Researcher: The target is a DUF982 domain-containing protein from Hyphomicrobiales: MLSKPFEKPIRVWVGLGFPRQLNTVIDAYQFAQEWCGNSPEQRAAVRACKAALTGDVDAETARGVFVAFARKKDILMEDIAMPVMTAGPRAHHA

The starting design is a 66-residue minibinder: SAFLDFVESALEAFAEARREGLSETFERNGEQFFRFFEEVGREDFGVDPETIEALRRLVDRYRAAA

Computed backbone of the complex, before any changes:
Amino acid sequence: MLSKPFEKPIRVWVGLGFPRQLNTVIDAYQFAQEWCGNSPEQRAAVRACKAALTGDVDAETARGVFVAFARKKDILMEDIAMPVMTAGPRAHHA
Amino acid sequence: SAFLDFVESALEAFAEARREGLSETFERNGEQFFRFFEEVGREDFGVDPETIEALRRLVDRYRAAA
Repeated sequence: MLSKPFEKPIRVWVGLGFPRQLNTVIDAYQFAQEWCGNSPEQRAAVRACKAALTGDVDAETARGVFVAFARKKDILMEDIAMPVMTAGPRAHHA
Repeated sequence: SAFLDFVESALEAFAEARREGLSETFERNGEQFFRFFEEVGREDFGVDPETIEALRRLVDRYRAAA
């Protein structure tokens, strides 16, 4: 039970629009802990991943909380096909 | 409320996965889910008790949805 894989991976944008795939609760925990913000959503993501690692919630609960955090920070890579074509999170050309 | 919007986003992510046929464990663990988000609301968002009561209604709504 060390890694606790997600049923569906999470994909996020990092840095200048590089994709990163998070396959397990540990991957998401490390990402959320290293996130350079300090918002309630980031703290909730850390809490959820920690709770999943201790068995207090299931991995899918942690996944949902992490996805909500990633959406709030506009780093969630939505489902699939073109990881680079949109030039990262929200290419606002304006 | 920012807290309730956040919880709704988390629940929608779970419902999305469920519509793809991935998991149904959410429905069996609804009380555990409520208790977890109650802790998040108190500790991470600093919400008041009225918001926690609204949380229960929100979680129950998502438990009942297909």

How does it sit?

Modeller: Every structure and outcome here is predicted, with no binding measurements behind it. In the binder's first helix, F6 nestles among target E41, A44, V65, A68 and F69. In its second, F33, F36, F37 and F45 lie against the target's helices, while E39 and D44 form salt bridges with target R47.

Researcher: Is V7A/E20A/F33L/D44E harmful or helpful?

Modeller: Neither, by prediction, so the start remains the running best. The longer E44 adds a salt bridge to target R43, but A20 loses one to target K8 and L33 only grazes target T61. These may cancel.

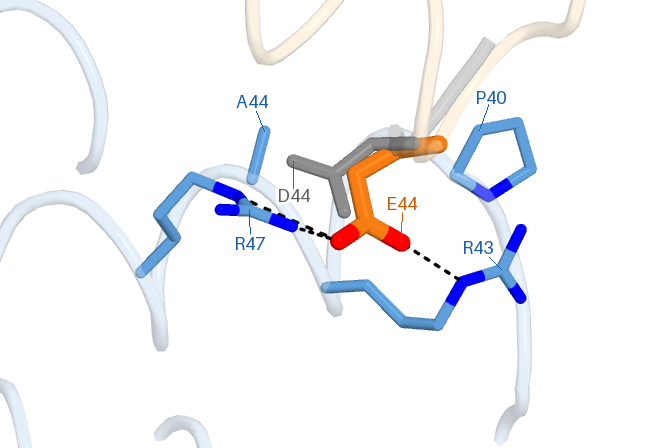
D44E near target P40, R43 and R47, with the old side chain gray, the new one orange and target residues blue. Only one of the repeated predictions is pictured each time, with dashes for its possible hydrogen bonds; some don't hold up in repeat predictions, and the text doesn't count them.

Researcher: Evaluate S9Q/F36Y/F37L/E39Q: better binder, worse, or equivalent?

Modeller: Equivalent in the model, and not kept. Y36 adds hydrogen bonds to target R47 and the A48 backbone, while Q39 gives up the R47 salt bridge and L37 scarcely reaches target V65.

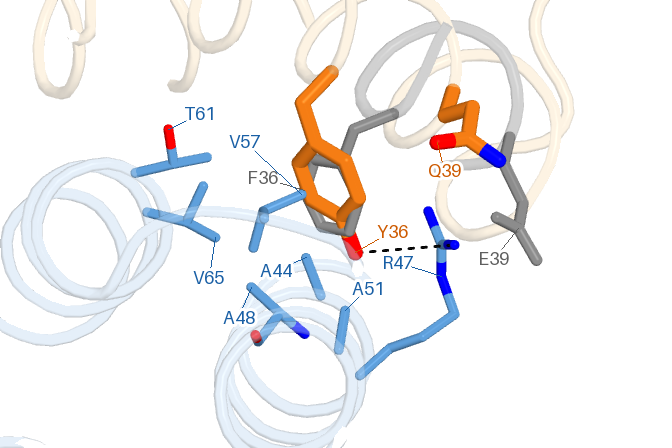
F36Y/E39Q near target R47, A48 and V57.

Researcher: Would A2S/N29K compromise the binder's hold?

Modeller: Unlikely; the predicted hold tightens, making this the running best. N29 only brushed target D58, whereas K29 forms a salt bridge with it. S2 has no lasting contact, so the charge pair is the likelier cause, though neither swap is isolated.

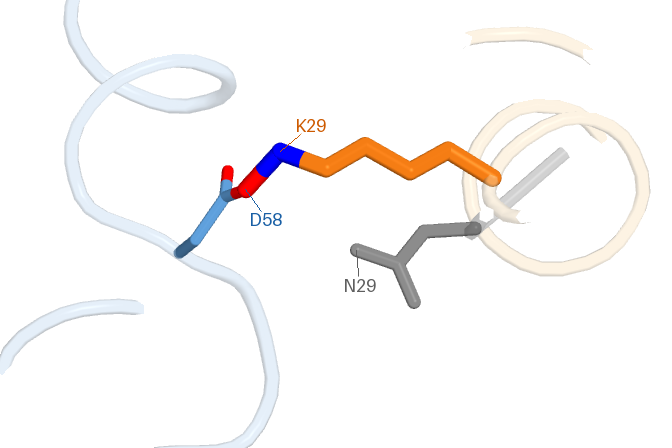
N29K beside target D58.

Researcher: Does F14H/Q32F/D44E/F45I help or harm?

Modeller: It harms predicted binding greatly and is dropped. H14 loses contact with target E60, and I45 keeps target P40 but loses E41. Removing those phenyl rings may cost more than F32 gains against target V57 and T61.

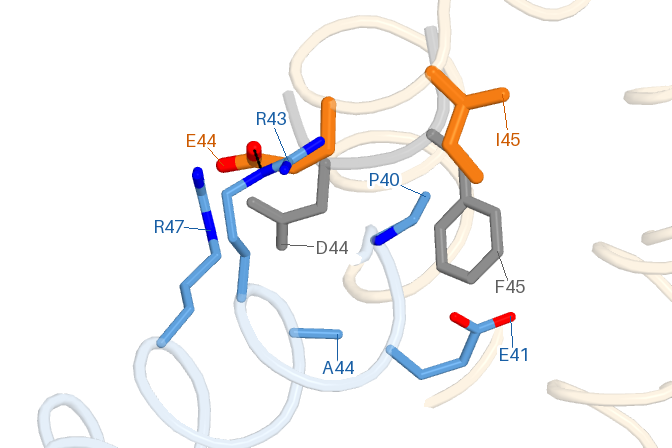
D44E/F45I near target P40, E41, R43 and R47.

Researcher: Is Q32L/D44Q better, worse, or equivalent?

Modeller: Worse, as computed, so the running best stands. Neutral Q44 hydrogen-bonds to target R43 but loses the R47 salt bridge, suggesting these arginines prefer an acid. Binder position 32 also loses its faint contacts.

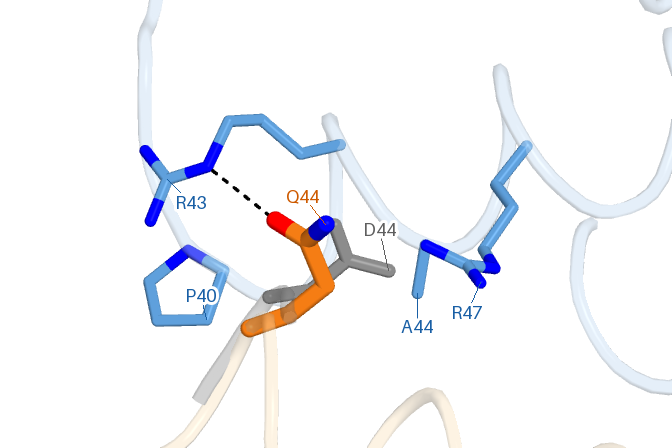
D44Q near target R43 and R47.

Researcher: Would A17W/Q32N/E39D/F45H loosen the hold?

Modeller: Yes, severely in the prediction, and it is discarded. Previously, E39 paired with target R47 and F45 covered target P40 and E41. The variant cannot be placed reliably, so its contacts cannot tell us which swap is responsible.

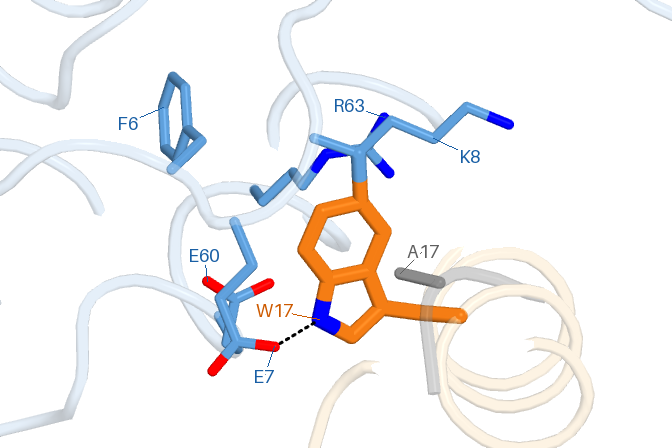
A17W with target K8, E60 and R63.

Researcher: Is F6H/E16D harmful or helpful?

Modeller: Very harmful, the model suggests, so neither swap stays. No dependable binding arrangement emerges. E16 only skimmed target R71, while F6 filled a largely nonpolar site, so putting polar histidine there is the more plausible cause.

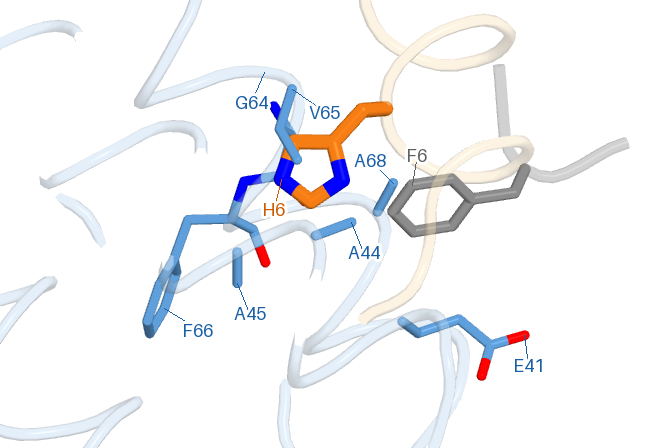
F6H laid onto the earlier design's pose, near target E41, A44, V65 and A68.

Researcher: Evaluate A17L: better, worse, or equivalent?

Modeller: A better predicted binder, and the new running best. Alanine hardly reached target E60; leucine rests against target K8 and R63, probably using the hydrocarbon stretches of their long side chains. In the binder's loop, L22 gains contact with target K8, and S23 a hydrogen bond to target E60.

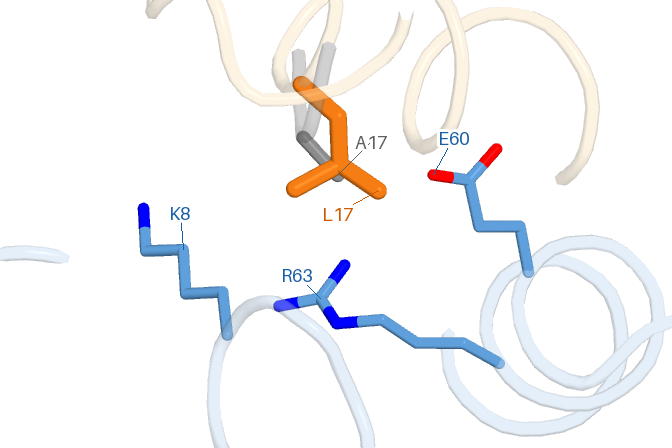
A17L among target K8, E60 and R63.

Researcher: Would A13Q/F33S compromise the hold?

Modeller: Yes, the modelled hold weakens, so both are left behind. Q13 adds target G64 to its V67 contact, but small, polar S33 no longer reaches target T61. That lost packing may outweigh the gain.

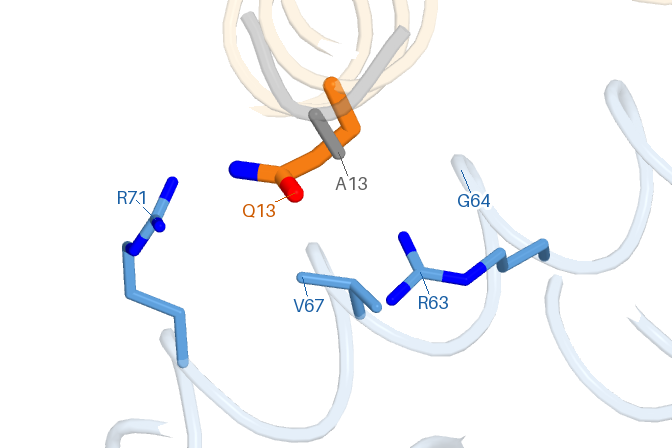
A13Q near target G64 and V67.

Researcher: Is G30V/F33L harmful or helpful?

Modeller: Helpful, by prediction, and both join the running best. L33 lies against target T61 as phenylalanine did, so a ring seems unnecessary, and binder F14 gains target T61 and G64. V30 makes no stable contact; replacing flexible glycine might steady the helix, but this step cannot separate the swaps.

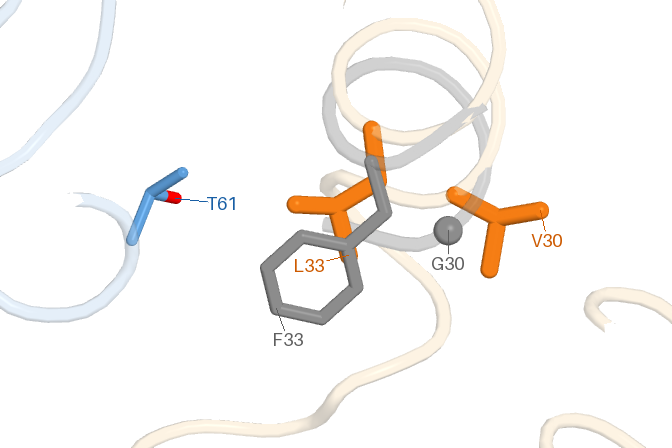
G30V/F33L with target T61.

Researcher: How does A10L/E16W compare?

Modeller: It is a far worse predicted binder and is rejected. W16 forfeits the salt bridge to target R71 and merely grazes target E7. L10 presses on target G64 and V65, where extra bulk may disturb the helix, since binder S9 loses its contacts too.

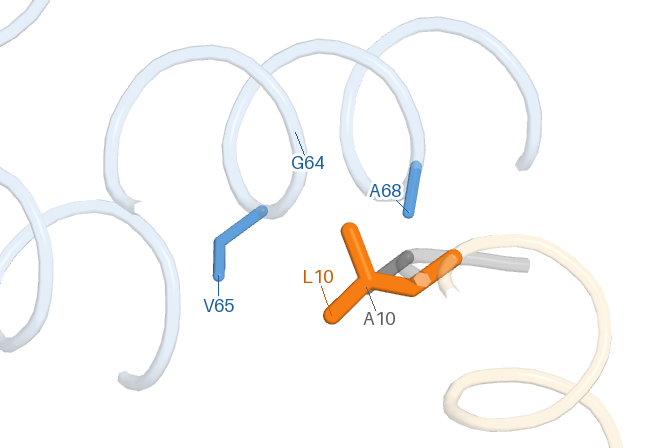
A10L near target G64, V65 and A68.

Researcher: Would F6L/S9Q/D44W/F45W weaken the hold?

Modeller: Yes, a large loss is predicted, leaving the running best unchanged. The step removes both the F6 ring and the acid facing target R47. Either could matter, but without a trustworthy pose the cause stays open.

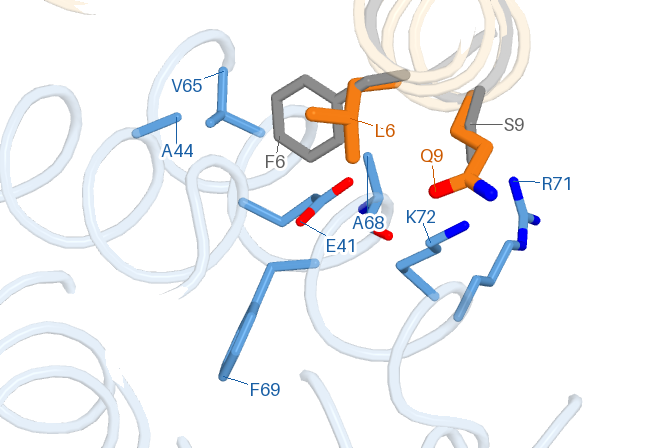
F6L/S9Q laid onto the earlier design's pose, near target A44, A68, F69 and R71.

Researcher: Does V7A/F14L/E16R/D44E help or harm?

Modeller: It helps in the model, and all four carry forward. E44 bridges to both target R43 and R47, where D44 bridged only to R47. R16 trades a salt bridge with target R71 for one with E78, despite staying near R71's like charge. L14 loses most of phenylalanine's packing, and A7 stays off the interface. D44E also appeared in steps that brought no gain, so it cannot take sole credit.

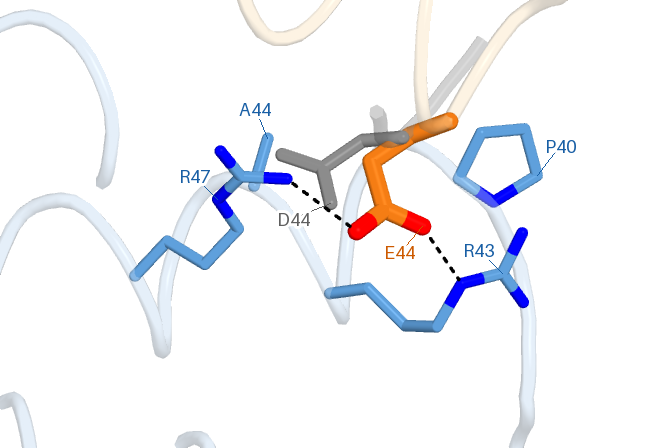
D44E beside target P40, R43 and R47.

Researcher: Evaluate L17R: better, worse, or equivalent?

Modeller: Equivalent, as computed, so leucine stays. Arginine keeps contact with target K8 and gains salt bridges to target E7 and E60, but repulsion from target R63 may offset them.

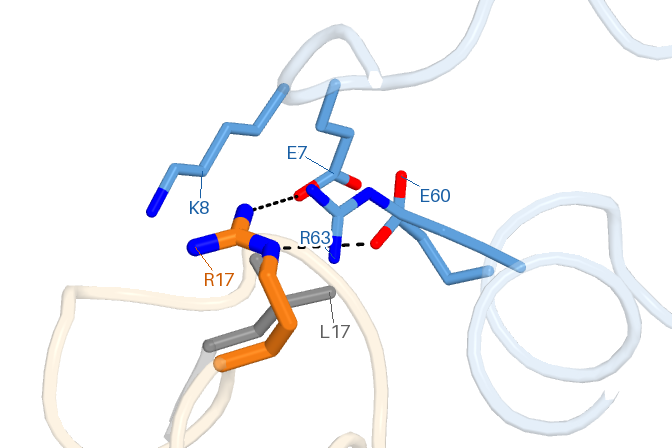
L17R among target E7, K8, E60 and R63.

Researcher: Would S9F compromise the hold?

Modeller: Unlikely; the expected hold is about the same, and serine is retained. Phenylalanine keeps target A68 and reaches R71 as well. The contacts do not explain why this brings no benefit.

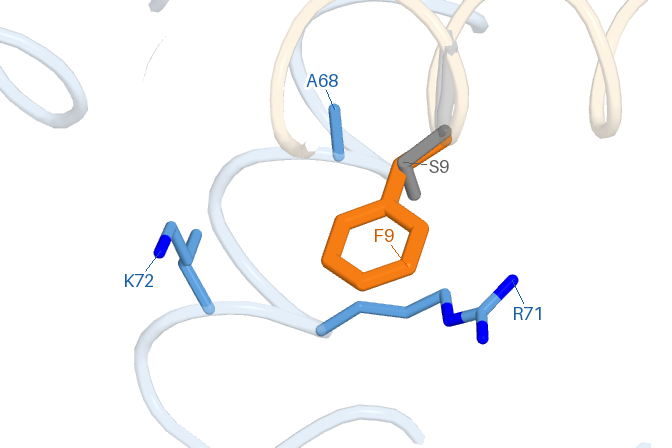
S9F near target A68, R71 and K72.

Researcher: Is A13E/L14K harmful or helpful?

Modeller: Strongly harmful in the prediction, and not adopted. New salt bridges join E13 to target R63 and R71, and K14 to target D58. However, binder E20 and R28 lose theirs to target K8 and D58. Partly burying a charge where alanine met target V67 may also be costly.

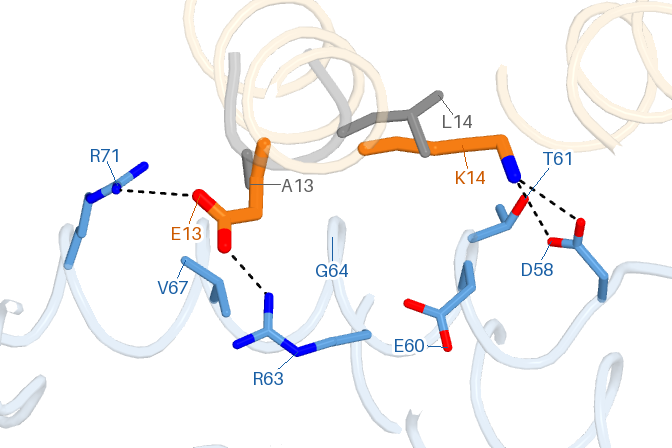
A13E/L14K near target D58, R63, V67 and R71.

Researcher: Is S9I/A10Y/L33S/E43G better, worse, or equivalent?

Modeller: Much worse, as modelled, so it is set aside. Y10 puts a large ring against target G64 and V65, and binder A13 and L17 lose contacts, perhaps because the helix is displaced. S33 almost lets go of target T61, and G43 loses the salt bridge to target R47.

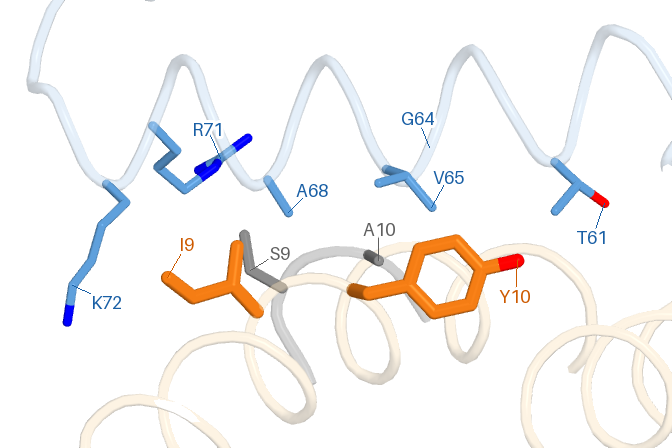
S9I/A10Y near target G64, V65, A68 and R71.

Researcher: Which design is best overall?

Modeller: The one carrying A2S/V7A/F14L/E16R/A17L/N29K/G30V/F33L/D44E. It is predicted to bind far better than the start, with a confidently modelled interface.

Its sequence is: SSFLDFAESALEALARLRREGLSETFERKVEQLFRFFEEVGREEFGVDPETIEALRRLVDRYRAAA

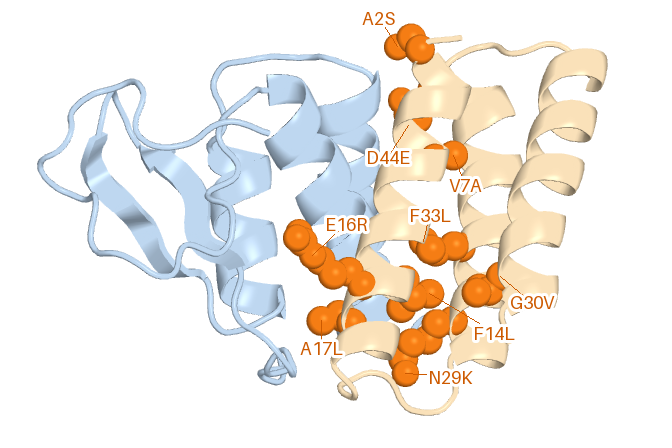
The final complex, with the target pale blue, the binder pale orange and side chains that differ from the start as orange spheres.

Researcher: What does this target want from a binder?

Modeller: The predictions favor a nonpolar face bordered by matching charges. Binder F6, F36, F37 and F45 supply aromatic packing, though none was changed alone. Position 33 seems to need a nonpolar side chain that reaches target T61, and leucine suffices. Leucine at 17, against target K8 and R63, is the one gain traced to a single swap, and arginine does about as well.

Around that face, they favor acids at binder 39, 43 and 44 for the target's R43 and R47 patch, and bases at 28 and 29 for target D58. Binder R16 pairs with target E78, and Q32 hydrogen-bonds to target D58 and T61.

Judging from combined swaps, they disfavor replacing binder F6 or F45, adding bulk at 10, charging 13 and 14 together, putting serine at 33, or removing the acid at 44. Extra contacts alone do not ensure better predicted binding, particularly when existing ones are lost along the way.